Shaping a minibinder against dTDP-4-dehydrorhamnose 3,5-epimerase

Our starting design is a 71-residue minibinder, two helices joined by a loop, resting against a mostly looped surface of dTDP-4-dehydrorhamnose 3,5-epimerase. Every structure and binding outcome here is computed, not measured.

The target: MKKIPTIFPEVWIIEPDVFKDERGFFLESYSIKKYKDVGFSWNFIQDNHSKSRKNTIRGLHFQIFPGQVKLVRCTKGQIWDIVVDIRENSPNFKKWFGIELTEENFKQILIPVGFAHGFSVLSDFAEIEYKVSSYYDPKLESGIRWNDPDIGVNWKIKNPILSNRDKIMPFLEDFLKEYKNPFG

The starting design: RSRRRRRDRRGRLTPEERALRERRARRAADLLDVLARLVSDGDHGYSPGERERGIRFLAENLADILEELAA

Co-folded model of the target and the binder:
Amino acid sequence: MKKIPTIFPEVWIIEPDVFKDERGFFLESYSIKKYKDVGFSWNFIQDNHSKSRKNTIRGLHFQIFPGQVKLVRCTKGQIWDIVVDIRENSPNFKKWFGIELTEENFKQILIPVGFAHGFSVLSDFAEIEYKVSSYYDPKLESGIRWNDPDIGVNWKIKNPILSNRDKIMPFLEDFLKEYKNPFG
Amino acid sequence: RSRRRRRDRRGRLTPEERALRERRARRAADLLDVLARLVSDGDHGYSPGERERGIRFLAENLADILEELAA
């Protein structure tokens, strides 16, 4: 498998080995041993699955410290996957990175604690599966506004469909007034 | 931005200040609940080091919220 750097030293793209023949394909979409051998030592203890229609935005989401590490892949369709560095003391604070995850490219993104996550759906629909390193905790679940002008994410869609909760998430500056050092 | 006014001319908390205090109180209650769960023997999925740092982080944030509520 390939481990590909991003603009963030802590965020990695993973390309698994994919074996194709006339019947379709096979891949090890996750392997504790193989992923630990390349420096990913987290224990992923819960898998989540979602389906979303074209022009959906979900995000920008995170859990407050201790947080969740996420390993994200697209199993059907095509998404534009977004990570944002929300660590106040980071040299990359407020910067974002986007990547297309698709059923055809088999790419995965590893998102450590300290980054907010979201995606937009570019195909007619998309399904994603992602692993997390800690259980979902609604008391720690948080978010920042998808269209925060200080971050300036380009979602590659024009008329987004969002949940009511995602529409009213705070801007990052307002969130940090209420949560000092949310990632320790 | 100028300092937020906490009380109106009649000495009552402004609607903005009341809403802020309510959000902070709810946040404090949520953090206390999470803290209690992290110190128990339950399965929360964190390593021992993450658990210990999380407990310290939550306690420090809770203390900060309580100081702001007392001011």

The binder's first helix is largely electrostatic in its approach: R24, D30 and R37 form salt bridges with the target's E178, K139 and D137. Its R27 hydrogen-bonds to target Y179, and V34 leans on target K139 and L140. In the binder's loop, D43 hydrogen-bonds to target Y135, and Y46 lies against target P66 and S134. From the second helix, R53 and F57 meet target F65, with F57 also reaching I64 and P182. Each round changes the incumbent, the best design so far.

What verdict would you give R37N with E50V? Unfavourable; predicted binding goes down, and the binder cannot be placed reliably. Asparagine lacks the charge behind R37's bridge to target D137, while the second helix's E50 only grazes target P66. The lost bridge is a plausible cause, but the changes are not tested apart.

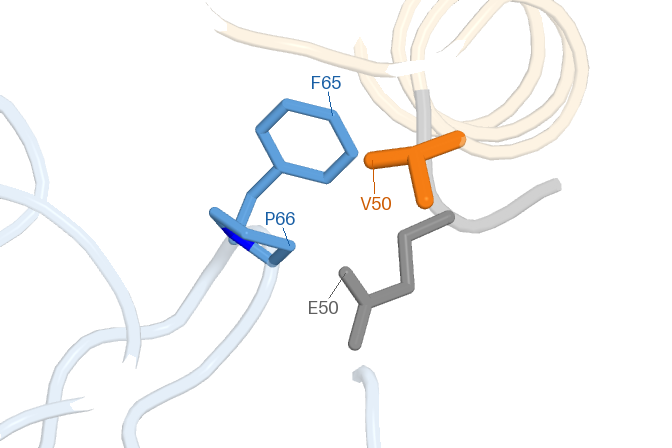
E50V beside target F65 and P66, with the old side chain gray, the new one orange and target residues blue. In every panel, a dashed line is a polar contact in that particular model; some don't hold up in repeat predictions, and the text doesn't count them.

Does the variant with R23Q and E50R hold onto the target as well as before? No, it is predicted to hold less well, with an uncertain placement. The first helix's R23 has no lasting contact to lose, and E50 is peripheral despite its charge reversal, so the contacts leave this unexplained.

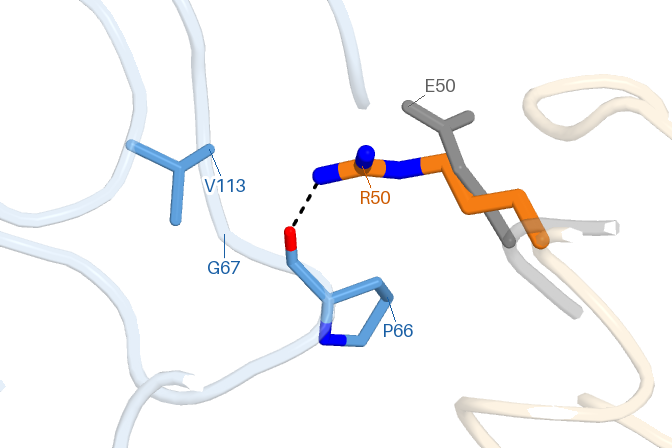
E50R with target P66, G67 and V113.

After H44W, how well does this binder bind? Probably less well, since the prediction settles on no dependable arrangement. The loop histidine just brushes target S134 and Y135; tryptophan's double ring may be too bulky there.

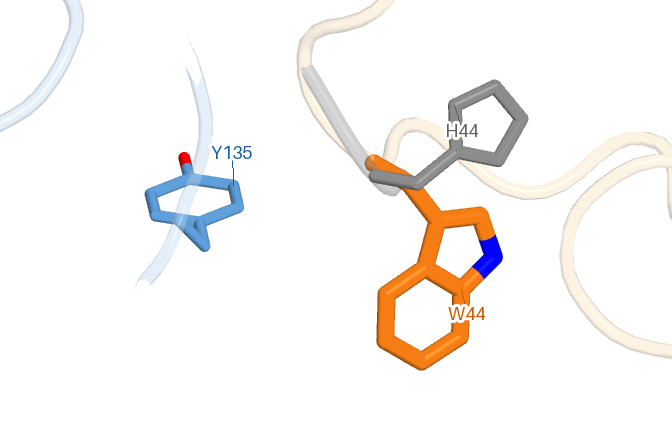
H44W next to target Y135.

Does binding survive F57Y intact? Yes, it is predicted to be about the same, and the incumbent stays. With its added hydroxyl, the ring keeps target F65 but trades I64 and P182 for N181 and G184. Binder L31, L58 and N61 gain contact with F65 as R53 loses it, apparently an even exchange.

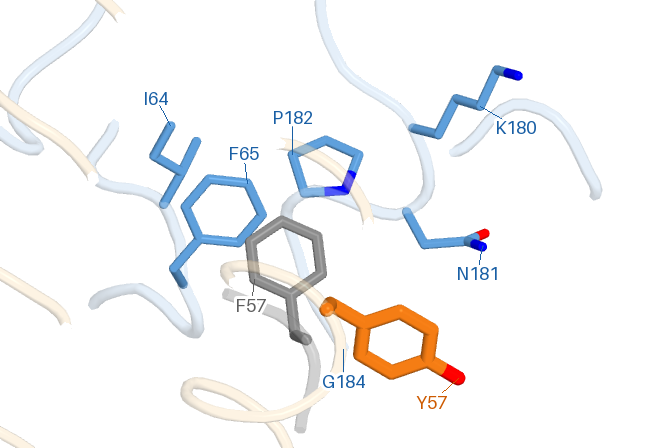
F57Y among target I64, F65, K180, N181, P182 and G184.

How would you characterise the impact of R53H on the bound state? The modelled complex is destabilised, and its geometry becomes doubtful. Arginine's flexible chain lies against target F65, and a rigid, polar ring may fit that spot poorly.

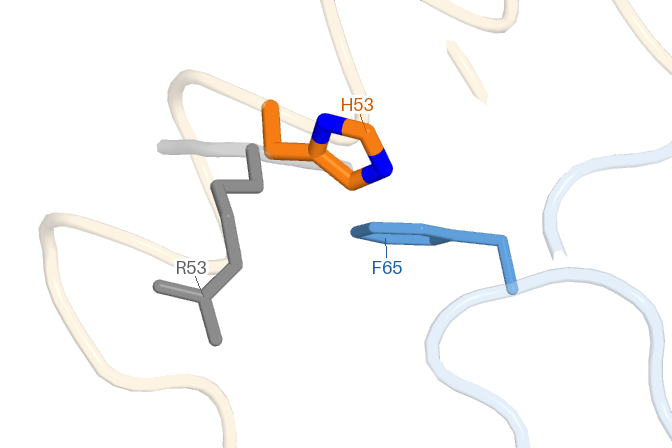
R53H beside target F65.

What is your verdict on R23V with F57Y? Neutral; predicted binding is flat, and neither change is kept. Valine at 23 stays clear of the target, as arginine does, and the tyrosine again meets target F65, N181 and G184. At this stage, position 23 seems not to need its charge.

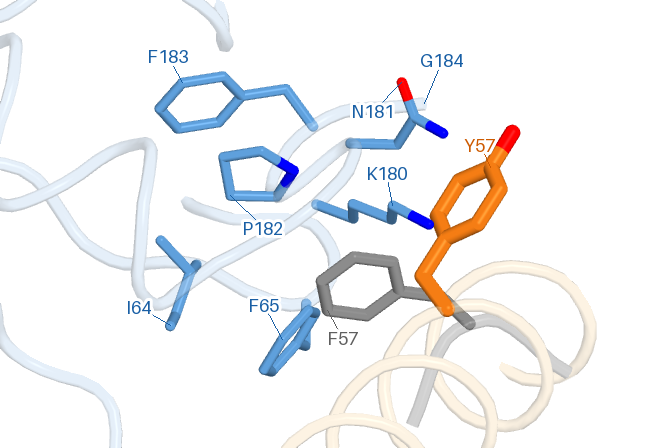
F57Y with target I64, F65 and K180 through G184.

With R24E, G45E and N61Q, does the binder hold on as well as before? No, the prediction is weaker and offers no trustworthy placement. R24E turns a bridge to target E178 into potential repulsion. G45E adds bulk and charge where the loop skims target I45, S133 and Y135, and N61Q lengthens a side chain on the fringe of target Y179 and K180. Any of them could contribute.

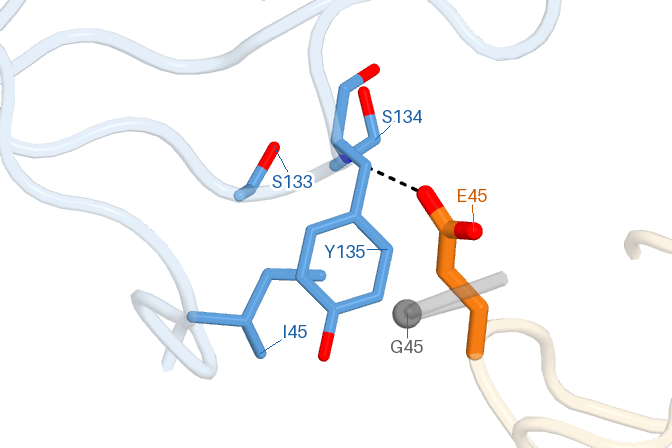
G45E near target I45, S133, S134 and Y135.

After L38M and H44F, how well does it bind? Probably better, by the prediction, and this becomes the incumbent. Binder F44 rests on target L140 and makes a backbone-to-backbone hydrogen bond with target Y135, although D30's bridge to target K139 goes. Position 38, in the first helix, has no regular contact before or after. A single nonpolar ring seems to suit this site better than histidine or tryptophan, but the credit belongs to the pair.

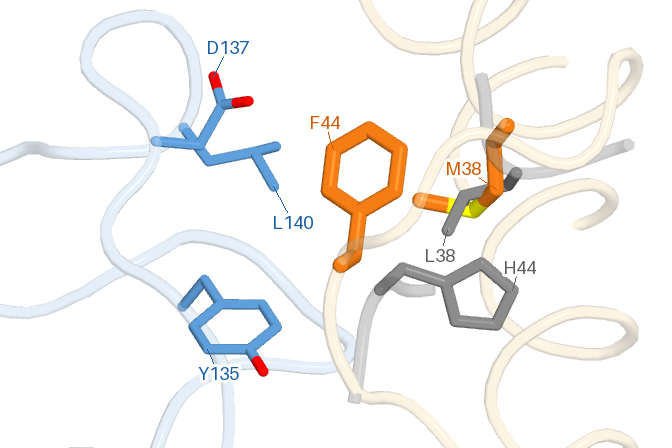
H44F and L38M with target Y135, D137 and L140.

Does binding survive S40A, D41G and R53A intact? Yes, and it is predicted to improve, so all three are carried forward. Positions 40 and 41, where the first helix becomes loop, stay off the target, and binder A53 still touches target F65. Alanine favours helices and glycine eases turns, so the gain may lie in the binder's own shape; the contacts do not explain it.

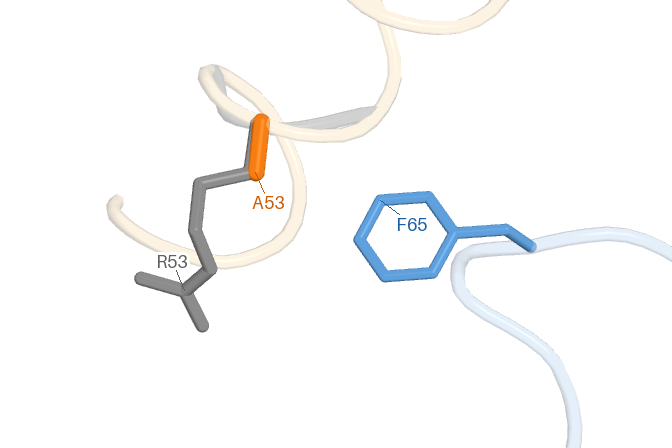
R53A beside target F65.

What do Y46M and D64W do to the bound state? They are predicted to destabilise it. In the incumbent, Y46 touches target P66 and S134 and hydrogen-bonds to the backbone of G67; methionine keeps only P66. On the second helix, W64 covers target Y179 and K180, where aspartate hardly reaches K180, while R24's bridge to target E178 disappears. The new contacts apparently fail to repay the losses.

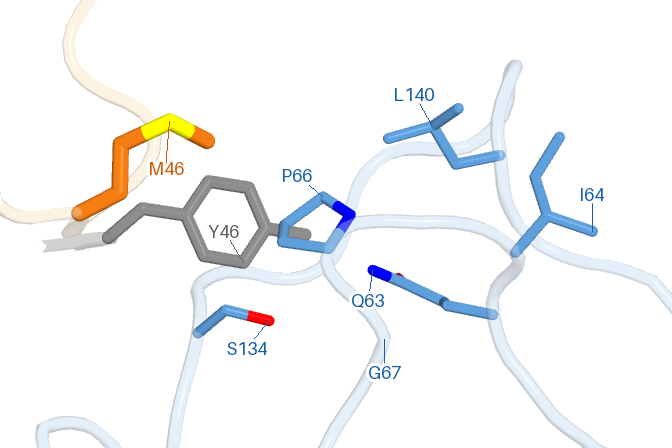
Y46M among target Q63, I64, P66, G67, S134 and L140.

What verdict would you give Y46W? Strongly unfavourable; predicted binding falls a long way. Tryptophan also keeps only target P66. Binder R24 and D33 lose their bridges to target E178 and K139, and gains elsewhere, including D30's restored bridge, do not compensate. Both replacements at 46 lack tyrosine's hydroxyl, suggesting that its fit and its bond to target G67 help seat the loop.

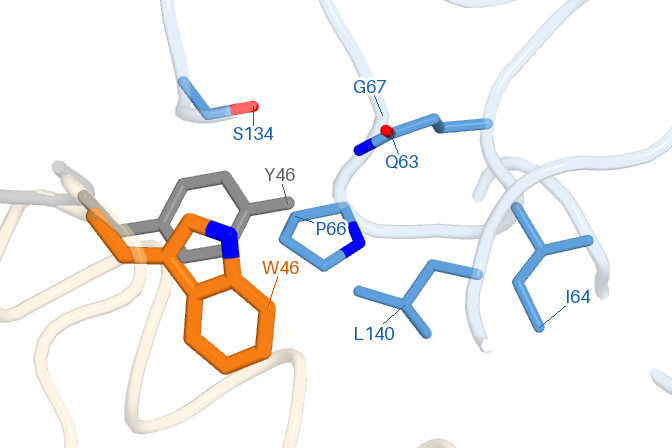
Y46W among target Q63, I64, P66, G67, S134 and L140.

Does the N61R variant hold on as well as before? Yes, and it is predicted to hold even better, making it the incumbent. Both side chains touch target Y179, but arginine offers a longer surface to an aromatic ring. The first helix also adjusts: L20 meets target K177, R23 meets E178, and R24 swaps its E178 bridge for a hydrogen bond to the K177 backbone. Binder F57 gives up target I64 and Y179, so the benefit may come from an overall reseating.

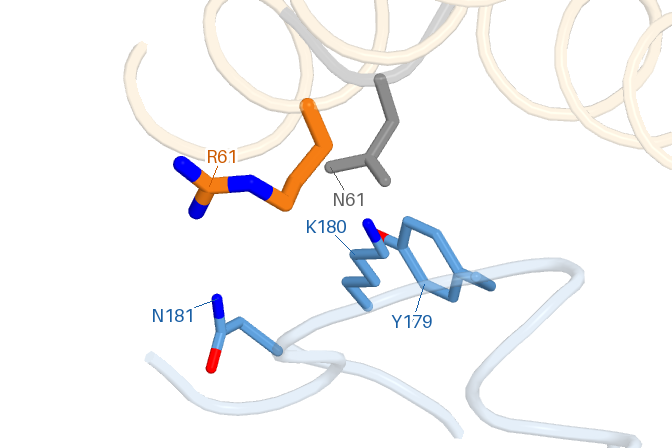
N61R with target Y179, K180 and N181.

After R61Q, how well does the binder bind? Probably far less well, according to the model. Glutamine hydrogen-bonds to the backbone of target K180 but leaves Y179. Binder L20, R24 and F57 also lose their hold on target K177, E178 and F183 respectively. A new hydrogen bond seems poor payment for that packing.

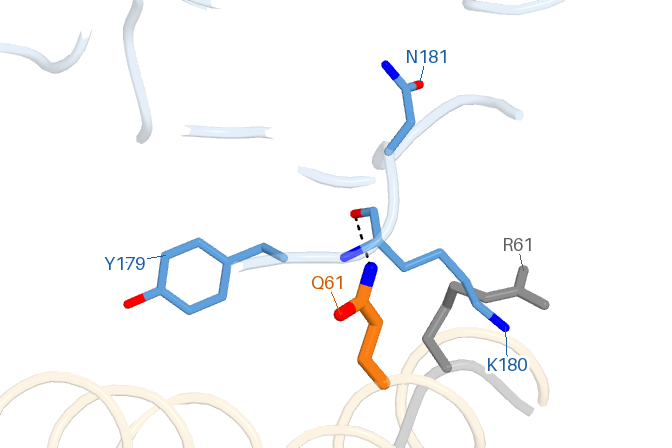
R61Q with target Y179, K180 and N181.

Does binding survive R61Y intact? No, it is predicted to weaken. Tyrosine keeps contact with target Y179 and hydrogen-bonds to the backbone of E178 and Y179. Yet binder R27, F57 and I65 stop packing against target E178, F183 and Y179 respectively. Perhaps the stiff ring displaces neighbours that arginine accommodates.

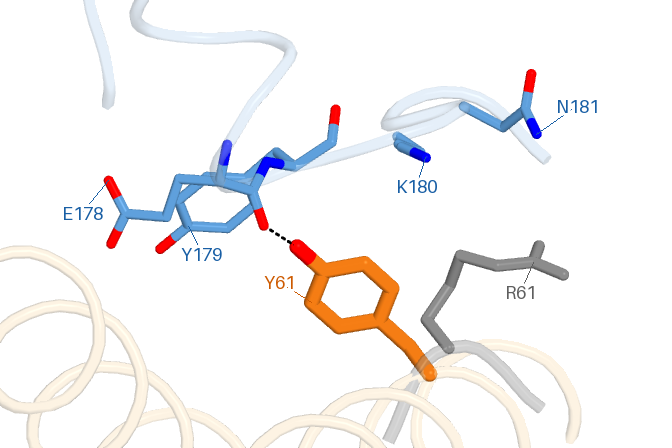
R61Y with target E178, Y179, K180 and N181.

How would you characterise the impact of R61N with I65T? The modelled bound state is greatly destabilised. Asparagine still touches target Y179, but the smaller, polar threonine loses the contact that binder I65 makes with that ring. Binder R24 recovers its bridge to target E178, while L20 and R23 lose K177 and E178. We have already seen asparagine trail arginine here, and the threonine probably deepens the loss.

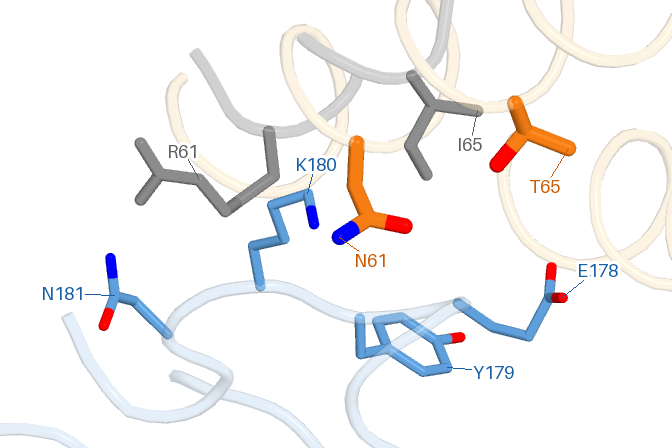
R61N and I65T with target E178, Y179, K180 and N181.

And your verdict on D30Q with L58F? Strongly unfavourable; predicted binding drops sharply, leaving the placement unresolved. D30Q removes a negative charge beside target K139, and L58F enlarges a second-helix residue that only skirts target F65 and Y179. Lost attraction, crowding or both could be responsible.

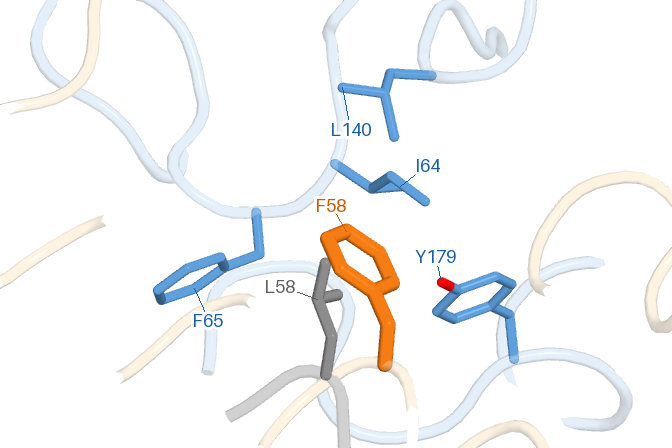
L58F with target I64, F65, L140 and Y179.

The best design is therefore the incumbent from round twelve, carrying L38M, S40A, D41G, H44F, R53A and N61R. It is predicted to bind far better than the start, with a confidently modelled interface in which M38 now reaches target P66.

Its sequence: RSRRRRRDRRGRLTPEERALRERRARRAADLLDVLARMVAGGDFGYSPGEREAGIRFLAERLADILEELAA

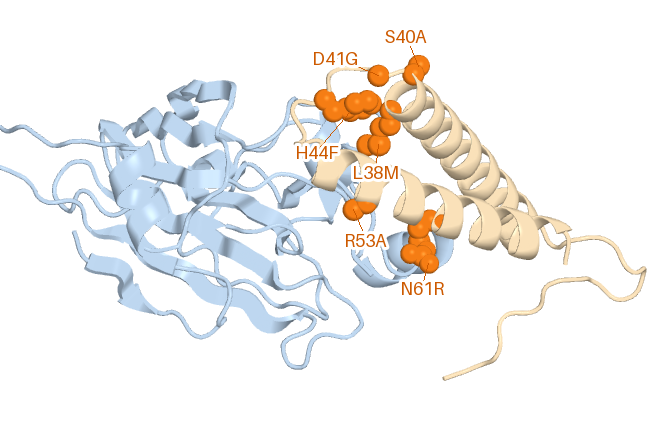
The whole final complex, with the target pale blue, the binder pale orange and side chains that differ from the start as orange spheres.

So what does this target want? In the binder's loop, the predictions favour tyrosine at 46, against target P66 and G67, and phenylalanine at 44, against L140. On the second helix, they favour phenylalanine or tyrosine at 57 beside target F65, with room for a small alanine at 53. Target Y179 is best served by arginine at 61 and nonpolar isoleucine at 65, supported by binder R27 and L31.

Around that packing, the favoured design matches charges: binder R23 and R27 with target E178, R37 with D137, D33 with K139 and E68 with K180, though none of these bridges is tested alone. The predictions discourage tryptophan at 44 or 46, histidine at 53, and glutamine or tyrosine at 61, whose extra hydrogen bonds come at the expense of the surrounding fit.